Design review of a minibinder against a Knr4/Smi1-like domain

The target is a Knr4/Smi1-like domain-containing protein from Pseudomonadota.

Target sequence: MNLEITDSYPSISDDDILALEQDLNIKLPTEYKEFLKCYNGGSPSLQDYKLDGELFDDIGWFFGIRDYPSGQDIKTENEEVADRLLNHYLAIGGSYGGNLICISLKKSDYGSIYRWDHETANYDGDPWEDNMTKISKNLKEFLSNLYAE

Starting binder sequence: GTLILVREFEFKNFEIEMEFELDVDDDITEEELEDDFEEKFNEKAEKLEEKLESKLSEKDMNQLFRLLAFRYRKLSDRVRRFMKKREKEKEKEQ

In silico complex, binder last:
């Protein structure tokens, strides 16, 4: 019944998070930093989420902080989509179908959770908002609404 | 021309490298290139799954399959971006 996260990477410290912030030139929401210290990446046991009362998408794993390329680390995954994701979002997790869960770095809704749709991204120009959908006002709400279909 | 896609990642202490070379003729369509990539990806994924089948639990194999599906989508997105930009450049030259 409760959300569990498995297969997390080794625990990280505030210094590891600061190094990531410096590398990416960003400031992470406090709630997300606390989440990373509890679970450095990993797979949630409840993976589906709704929008407007209907199943909308899934999250298969959260990215984490690692010392080497892993395919599920925050830096590498954000570099992969940097030309198709606006720089005021940070990708924090992946869906099996190629979509991403992102956290907003915008002043207007800092810490809000969005779904990035890989199918409607701009493939021949600048990143845009057209493929972003706001899911939750913050990470706590997002996690509390995960369920198993 | 040739499009080269490389991705390295780790799964359950196995280091995995996937490298693809795709021929990009002047008249190739996006669909044709994506189909060629899909075929090559599926070949490598099948070989990887066969190699690791006896070394991983059923749960870990299912997790690997899901990771490979995600990797497929991200690499396929690179193919799509490459072709979209190439077609836009050709339109400007006319």
């Amino acid at each position: 019944m409760n959300l569990e996260i498995t297969d997390s990477y080794p625990s990280i410290s505030d210094d590891d998070i600061l190094a990531l912030e410096q590398d990416l030139n960003i400031k992470l929401p406090t709630e997300y930093k606390e989440f990373l210290k509890c679970y450095n990446g990993g797979s949630p046991s409840l993976q589906d989420y709704k929008l407007d009362g209907e199943l909308f998408d899934d999250i298969g794993w959260f990215f984490g902080i690692r010392d080497y390329p892993s395919g599920q680390d925050i830096k590498t995954e954000n570099e992969e989509v940097a030309d198709r994701l606006l720089n005021h979002y940070l990708a924090i997790g992946g869906s099996y179908g190629g979509n991403l869960i992102c956290i907003s770095l915008k002043k207007s809704d800092y810490g809000s959770i969005y779904r990035w749709d890989h199918e409607t991204a701009n493939y021949d120009g600048d990143p845009w908002e057209d493929n972003m959908t706001k899911i939750s006002k913050n990470l706590k709400e997002f996690l509390s609404n995960l369920y198993a279909e | 021309g040739t499009l080269i896609l490389v991705r390295e990642f780790e799964f359950k202490n196995f280091e995995i490298e996937m490298e693809f070379e795709l021929d990009v003729d002047d008249d190739i369509t996006e669909e044709e290139l994506e189909d060629d990539f899909e075929e090559k990806f599926n070949e490598k994924a099948e070989k990887l799954e066969e190699k690791l089948e006896s070394k991983l639990s059923e749960k870990d194999m299912n997790q690997l399959f899901r990771l490979l599906a995600f990797r497929y989508r991200k690499l396929s997105d690179r193919v799509r971006r490459f072709m979209k930009k190439r077609e836009k450049e050709k339109e400007k030259e006319q």

Every structure and binding effect described here was predicted, and none was measured.

The first mutant changed the binder's E to K at position 10, R to N at 71 and K to R at 88, and predicted binding was essentially unchanged. On the first strand, E10 had formed a salt bridge with target R66, whereas K10 put like charges together. On the second helix, N71 lost the arginine's salt bridge to target E77, while R88 gained one to target D124. Gains may have offset losses. The starting binder remained the working design.

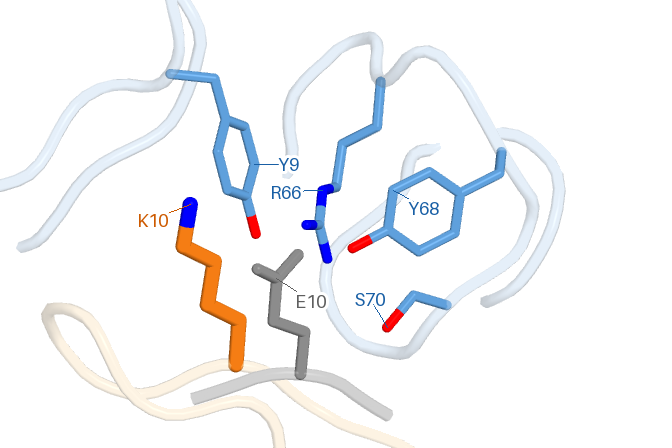
E to K at binder position 10 near target R66 and Y68, with the old side chain gray, the new one orange and target residues blue. In every panel, a dashed line is a polar contact in that particular model; the description keeps to bonds found in a majority of the models.

With F to K at position 70 and K to E at 85, computed binding fell sharply. The mutant could not be placed on the target with confidence, so its contacts were unknown. F70 had rested against target W61, G94, G98 and L100, a largely nonpolar patch probably ill suited to a charge. K85 had lain against target D124, which might repel a glutamate. Neither mutation was kept.

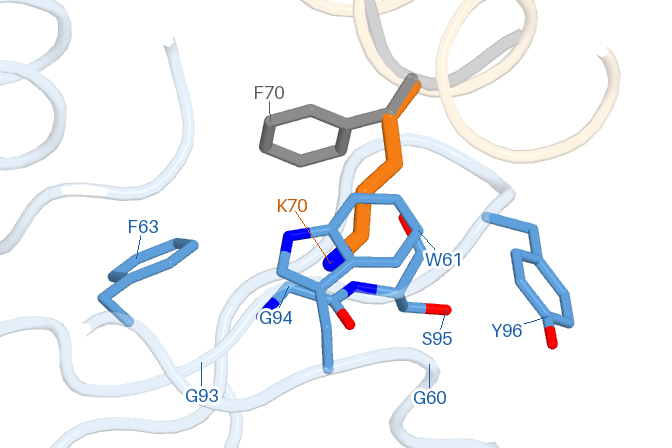
F to K at binder position 70, laid onto the earlier design's pose, near target W61, F63 and G94.

A mutant with L to I at position 67 and F to Y at 70 was predicted to bind about as well as the working design. I67 kept the leucine's contact with target Q72 and also reached W61. Y70 retained most of the phenylalanine's packing and added a hydrogen bond to target E77. The patch seemed to tolerate either ring, and the working design stayed as it was.

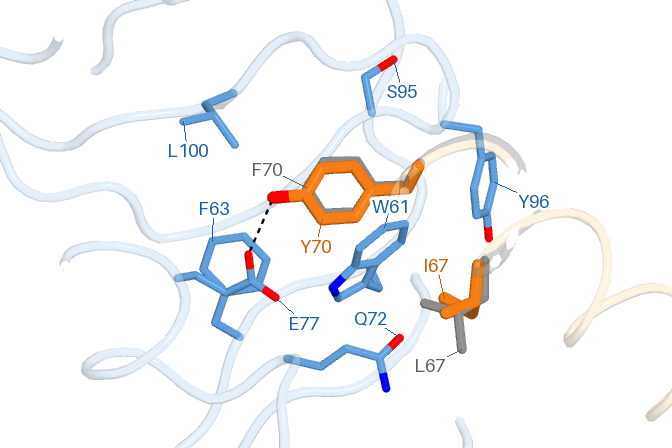
F to Y at binder position 70 and L to I at 67, with target W61, Q72, E77 and L100.

Changing E to G at position 10, L to F at 67 and K to E at 85 made predicted affinity much lower. G10 kept the backbone hydrogen bond to target S70 but had no side chain to engage target R66 and Y68. F67 met target Q72 as leucine had, and E85 lost the contact with target D124. The changes at 10 and 85 looked the likelier causes, and all three were dropped.

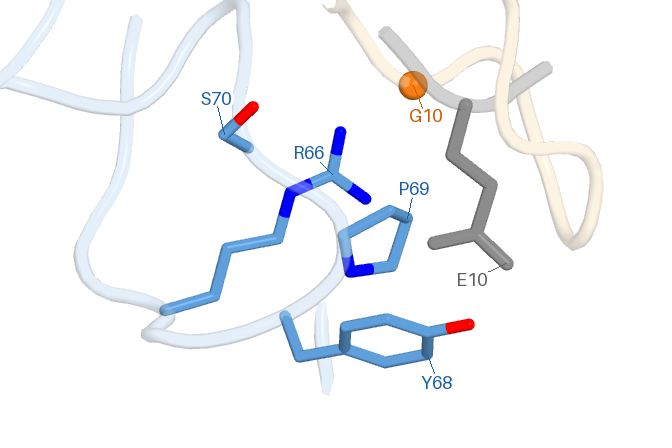
E to G at binder position 10, beside target R66, Y68 and S70.

The combination of R to Q at position 7, Q to V at 63 and A to V at 69 was predicted to bind far more weakly. Neutral Q7 gave up the salt bridge to target E80, and binder K74 lost its hold on target E80 and G98. Positions 63 and 69 had little contact before or after, which pointed tentatively to the lost charge. The mutant was set aside.

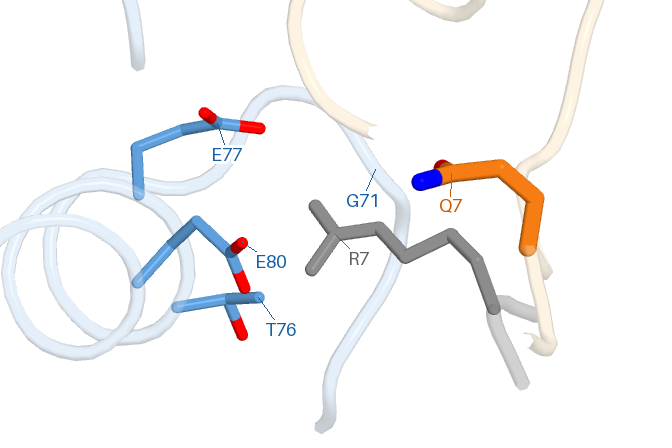
R to Q at binder position 7, near target E77 and E80.

Next came R to G at position 66 and D to N at 77, and computed binding went down steeply. Binder R66 had packed against and hydrogen-bonded to target Y96, which glycine only grazed. Binder D77 had made a salt bridge with target R84 and hydrogen bonds to target H118 and Y123. Asparagine, similar in shape but uncharged, kept only the H118 bond and some packing on Y123. Either loss could have mattered, and the working design stood.

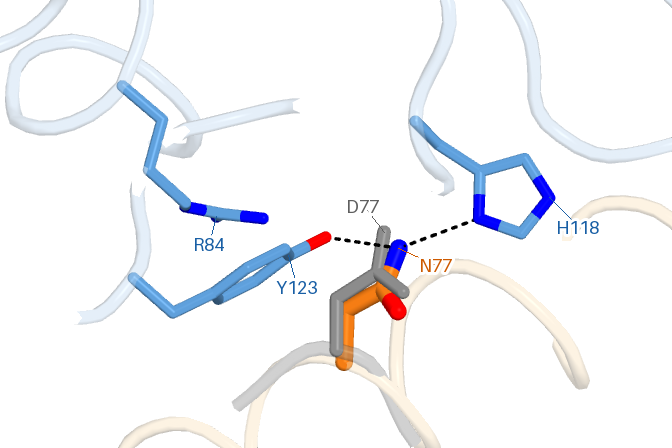
D to N at binder position 77, with target R84, H118 and Y123.

Predicted binding was also greatly reduced by K to N at position 74 with R to Y at 80. K74 had lain against target E80 and G98 and bonded to the G98 backbone, which the shorter asparagine apparently could not reach. Y80 still packed against target Y123 but lost the arginine's salt bridge and backbone bond to target E119. Both mutations were discarded.

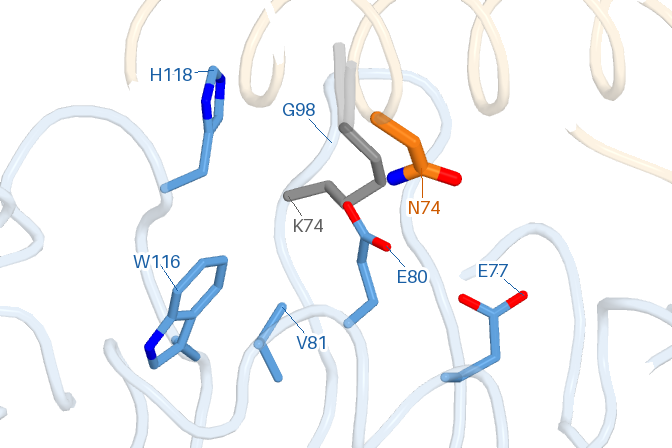
K to N at binder position 74, near target E80, V81 and G98.

The mutant with R to G at position 66 and R to Y at 73 was predicted to bind better. G66 again gave up most of the contact with target Y96. Y73 kept the arginine's packing on target G97 and G98 and extended it to H118, plausibly because a flat ring fits well over exposed glycine backbone. Since G66 was tolerated here, N77 became the stronger suspect in its earlier pairing. This mutant became the working design, carrying G66 and Y73 forward.

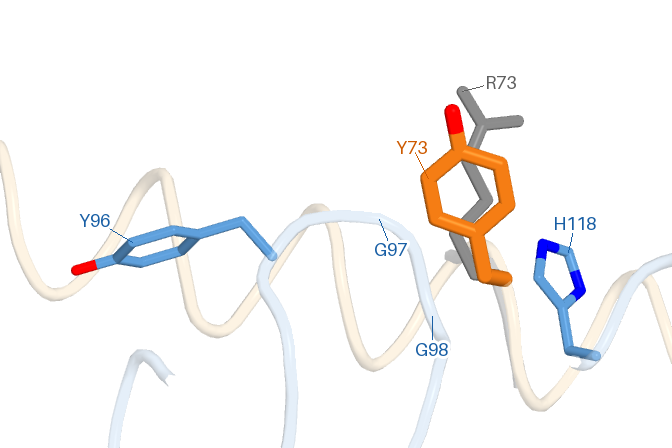
R to Y at binder position 73, with target G97, G98 and H118.

On that background, F to L at position 70, D to W at 77 and R to E at 81 gave much lower predicted affinity. The binder shifted on the target. Of the phenylalanine's partners, now target F63, G94, G98 and L100, leucine kept only the last two. W77 traded the aspartate's polar network for packing on target D83, and E81 lost the arginine's salt bridge to that same acid. With several contacts disrupted at once, no single cause stood out, and nothing was kept.

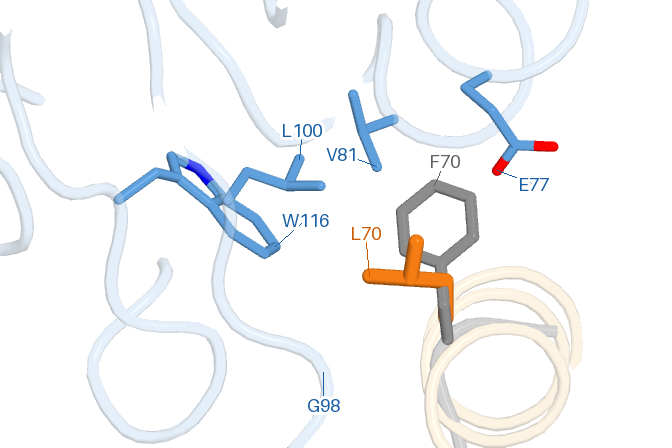
F to L at binder position 70, with the old binder laid onto the new pose, near target G98 and L100.

With L to F at position 67 and F to I at 70, the binder was predicted to bind far worse. Its pose moved here too. Position 67 left target W61 and Q72 for G71, and I70 only brushed the G98 and L100 that phenylalanine had packed against. A branched aliphatic side chain at 70 may have been a poor substitute for the ring. The working design was retained.

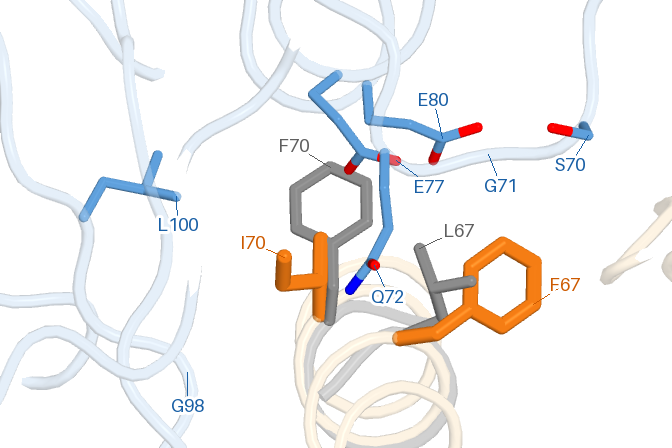
F to I at binder position 70 and L to F at 67, with the old binder laid onto the new pose, near target G71, Q72 and L100.

Pairing A to V at position 69 with F to L at 70 sent computed binding sharply down. In a shifted pose, L70 left the phenylalanine's patch for target V81 and W116. V69 pressed against target G98 and H118, where alanine had only skimmed Y96. The extra bulk at 69 may have contributed, but every aliphatic replacement at 70 had come with a displaced binder. This pair was dropped.

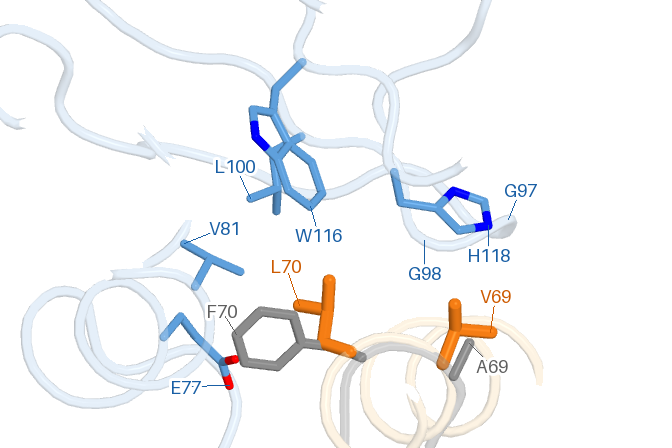
F to L at binder position 70 and A to V at 69, with the old binder laid onto the new pose, near target V81, G98 and W116.

Predicted binding was improved by E to T at position 8, L to F at 67 and R to Y at 71. Position 8 stayed at the fringe of the interface, and F67 kept the leucine's partners, target W61 and Q72. R71 had bonded to the backbone of target G71 and formed a salt bridge with target E77. Y71 instead packed against E77 and hydrogen-bonded to both it and Q72. That mix of packing and polar contact was a plausible source of the gain, though it was not tested alone. All three mutations entered the working design.

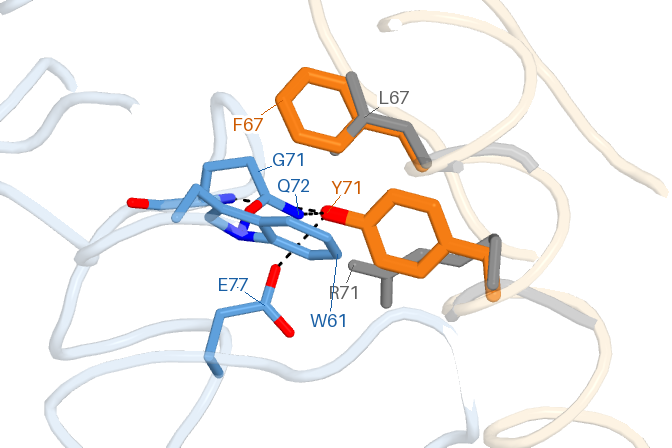
R to Y at binder position 71 and L to F at 67, with target W61, Q72 and E77.

A mutant carrying R to H at position 7, F to Y at 67 and D to W at 77 was predicted to bind much more weakly. H7 lost the arginine's salt bridges, which by then reached both target E77 and E80. Y67 packed as phenylalanine had. W77 lay against target R84 and Y123 without the aspartate's salt bridge or hydrogen bonds, suggesting that bulk could not replace charge pairing. None of these was adopted.

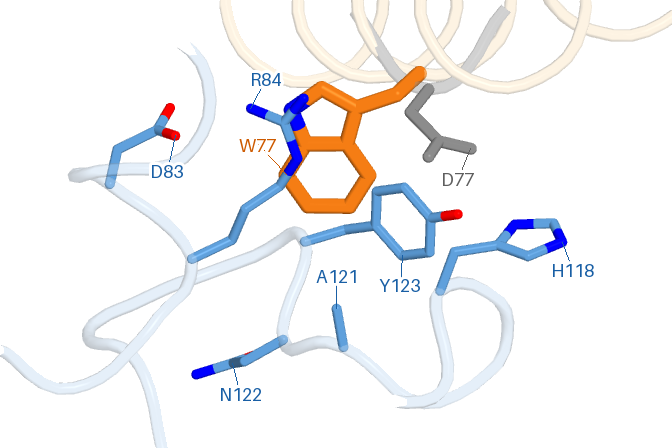
D to W at binder position 77, near target R84, H118 and Y123.

After Q to K at position 63 and R to L at 81, predicted affinity was about the same. K63 turned a glancing contact into a salt bridge with target D7. L81 packed against target R84 and Y123, giving up the arginine's salt bridge to D83 and its backbone bonds but also removing a like charge near R84. Binder R78 picked up D83, perhaps compensating. The working design did not change.

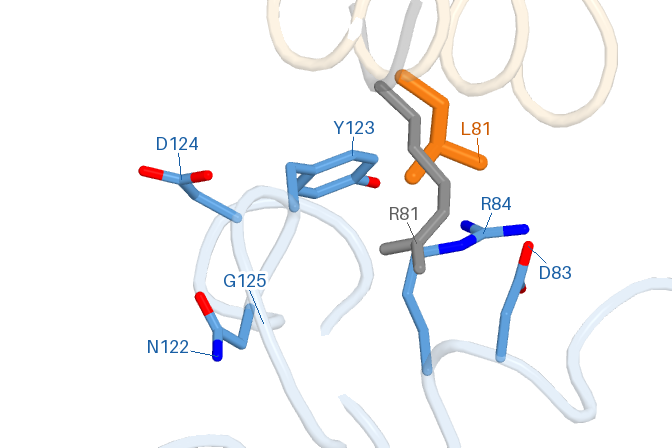
R to L at binder position 81, with target D83, R84 and Y123.

Computed binding went down with F to V at position 67, F to Y at 70 and K to Q at 74. V67 kept target W61 but lost Q72, and Y70 again bonded to target E77. Q74 made only light contacts and lacked the lysine's bond to the target G98 backbone. Because Y70 had been tolerated earlier, the other two mutations were the likelier causes. The mutant was not taken forward.

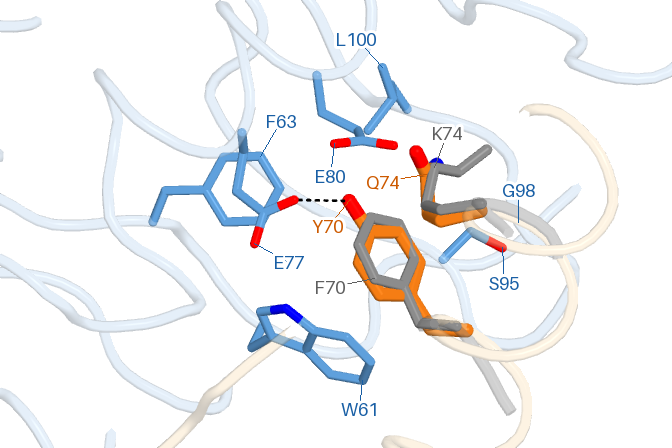
F to Y at binder position 70 and K to Q at 74, with target W61, E77 and G98.

With E to Y at position 10, D to H at 77 and R to L at 78, predicted binding was greatly reduced. Each mutation replaced a salt bridge with packing: Y10 against target R66, H77 against target R84 and L78 against target E80. H77 still bonded to target Y123 but no longer to H118. These charged target residues appeared to prefer opposite charges, and the working design stood.

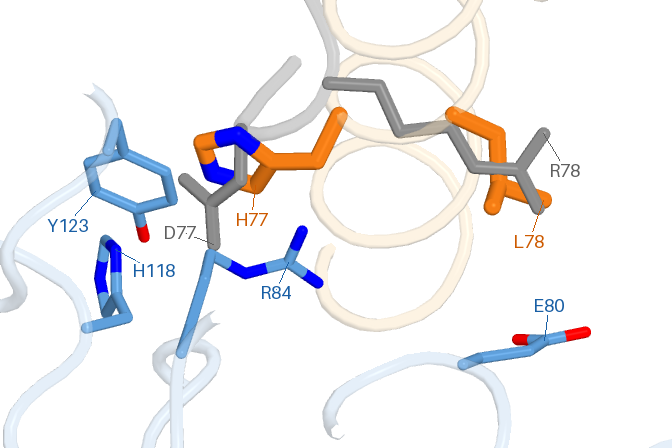
D to H at binder position 77 and R to L at 78, with target E80, R84, H118 and Y123.

The best design overall was this working design, which was predicted to bind more tightly than the start and had a confidently modelled interface. It carried E to T at position 8, R to G at 66, L to F at 67, R to Y at 71 and R to Y at 73.

Final binder sequence: GTLILVRTFEFKNFEIEMEFELDVDDDITEEELEDDFEEKFNEKAEKLEEKLESKLSEKDMNQLFGFLAFYYYKLSDRVRRFMKKREKEKEKEQ

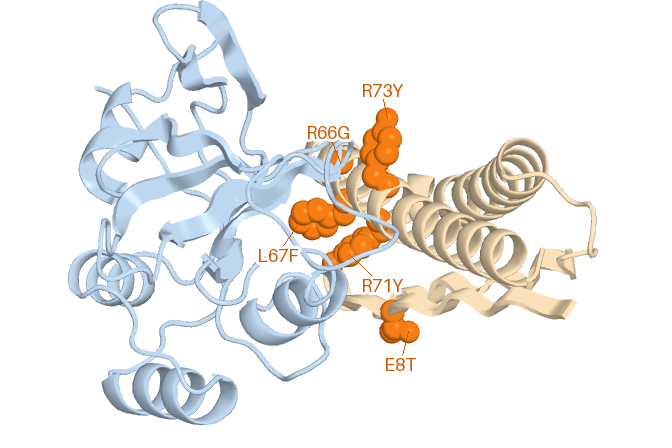
The final complex, with the target pale blue, the binder pale orange and side chains that differ from the start as orange spheres.

The predictions favored a binder whose second helix presented aromatic rings supported by specific charges, although mutations always came in groups and individual roles remained inferences. Position 70 wanted a ring, F or Y, against target W61, G94, G98 and L100. Tyrosine was favored at 73, over target G97, G98 and H118, and at 71, against target Q72 and E77. Position 67 accepted L, I or F beside target W61 and Q72. Among the charges, the predictions favored D77 for target R84, H118 and Y123, K74 for the target G98 backbone, and R7 for target E77 and E80. Binder E10, R78 and R80 also seemed worth keeping on thinner evidence, while positions 63, 66 and 81 allowed some change.

The predictions argued against aliphatic or charged residues at 70, loss of the acid at 77, shorter neutral side chains at 74 and loss of the arginine at 7. Valine at 69 and glutamate at 85 also appeared only in mutants predicted to bind far worse.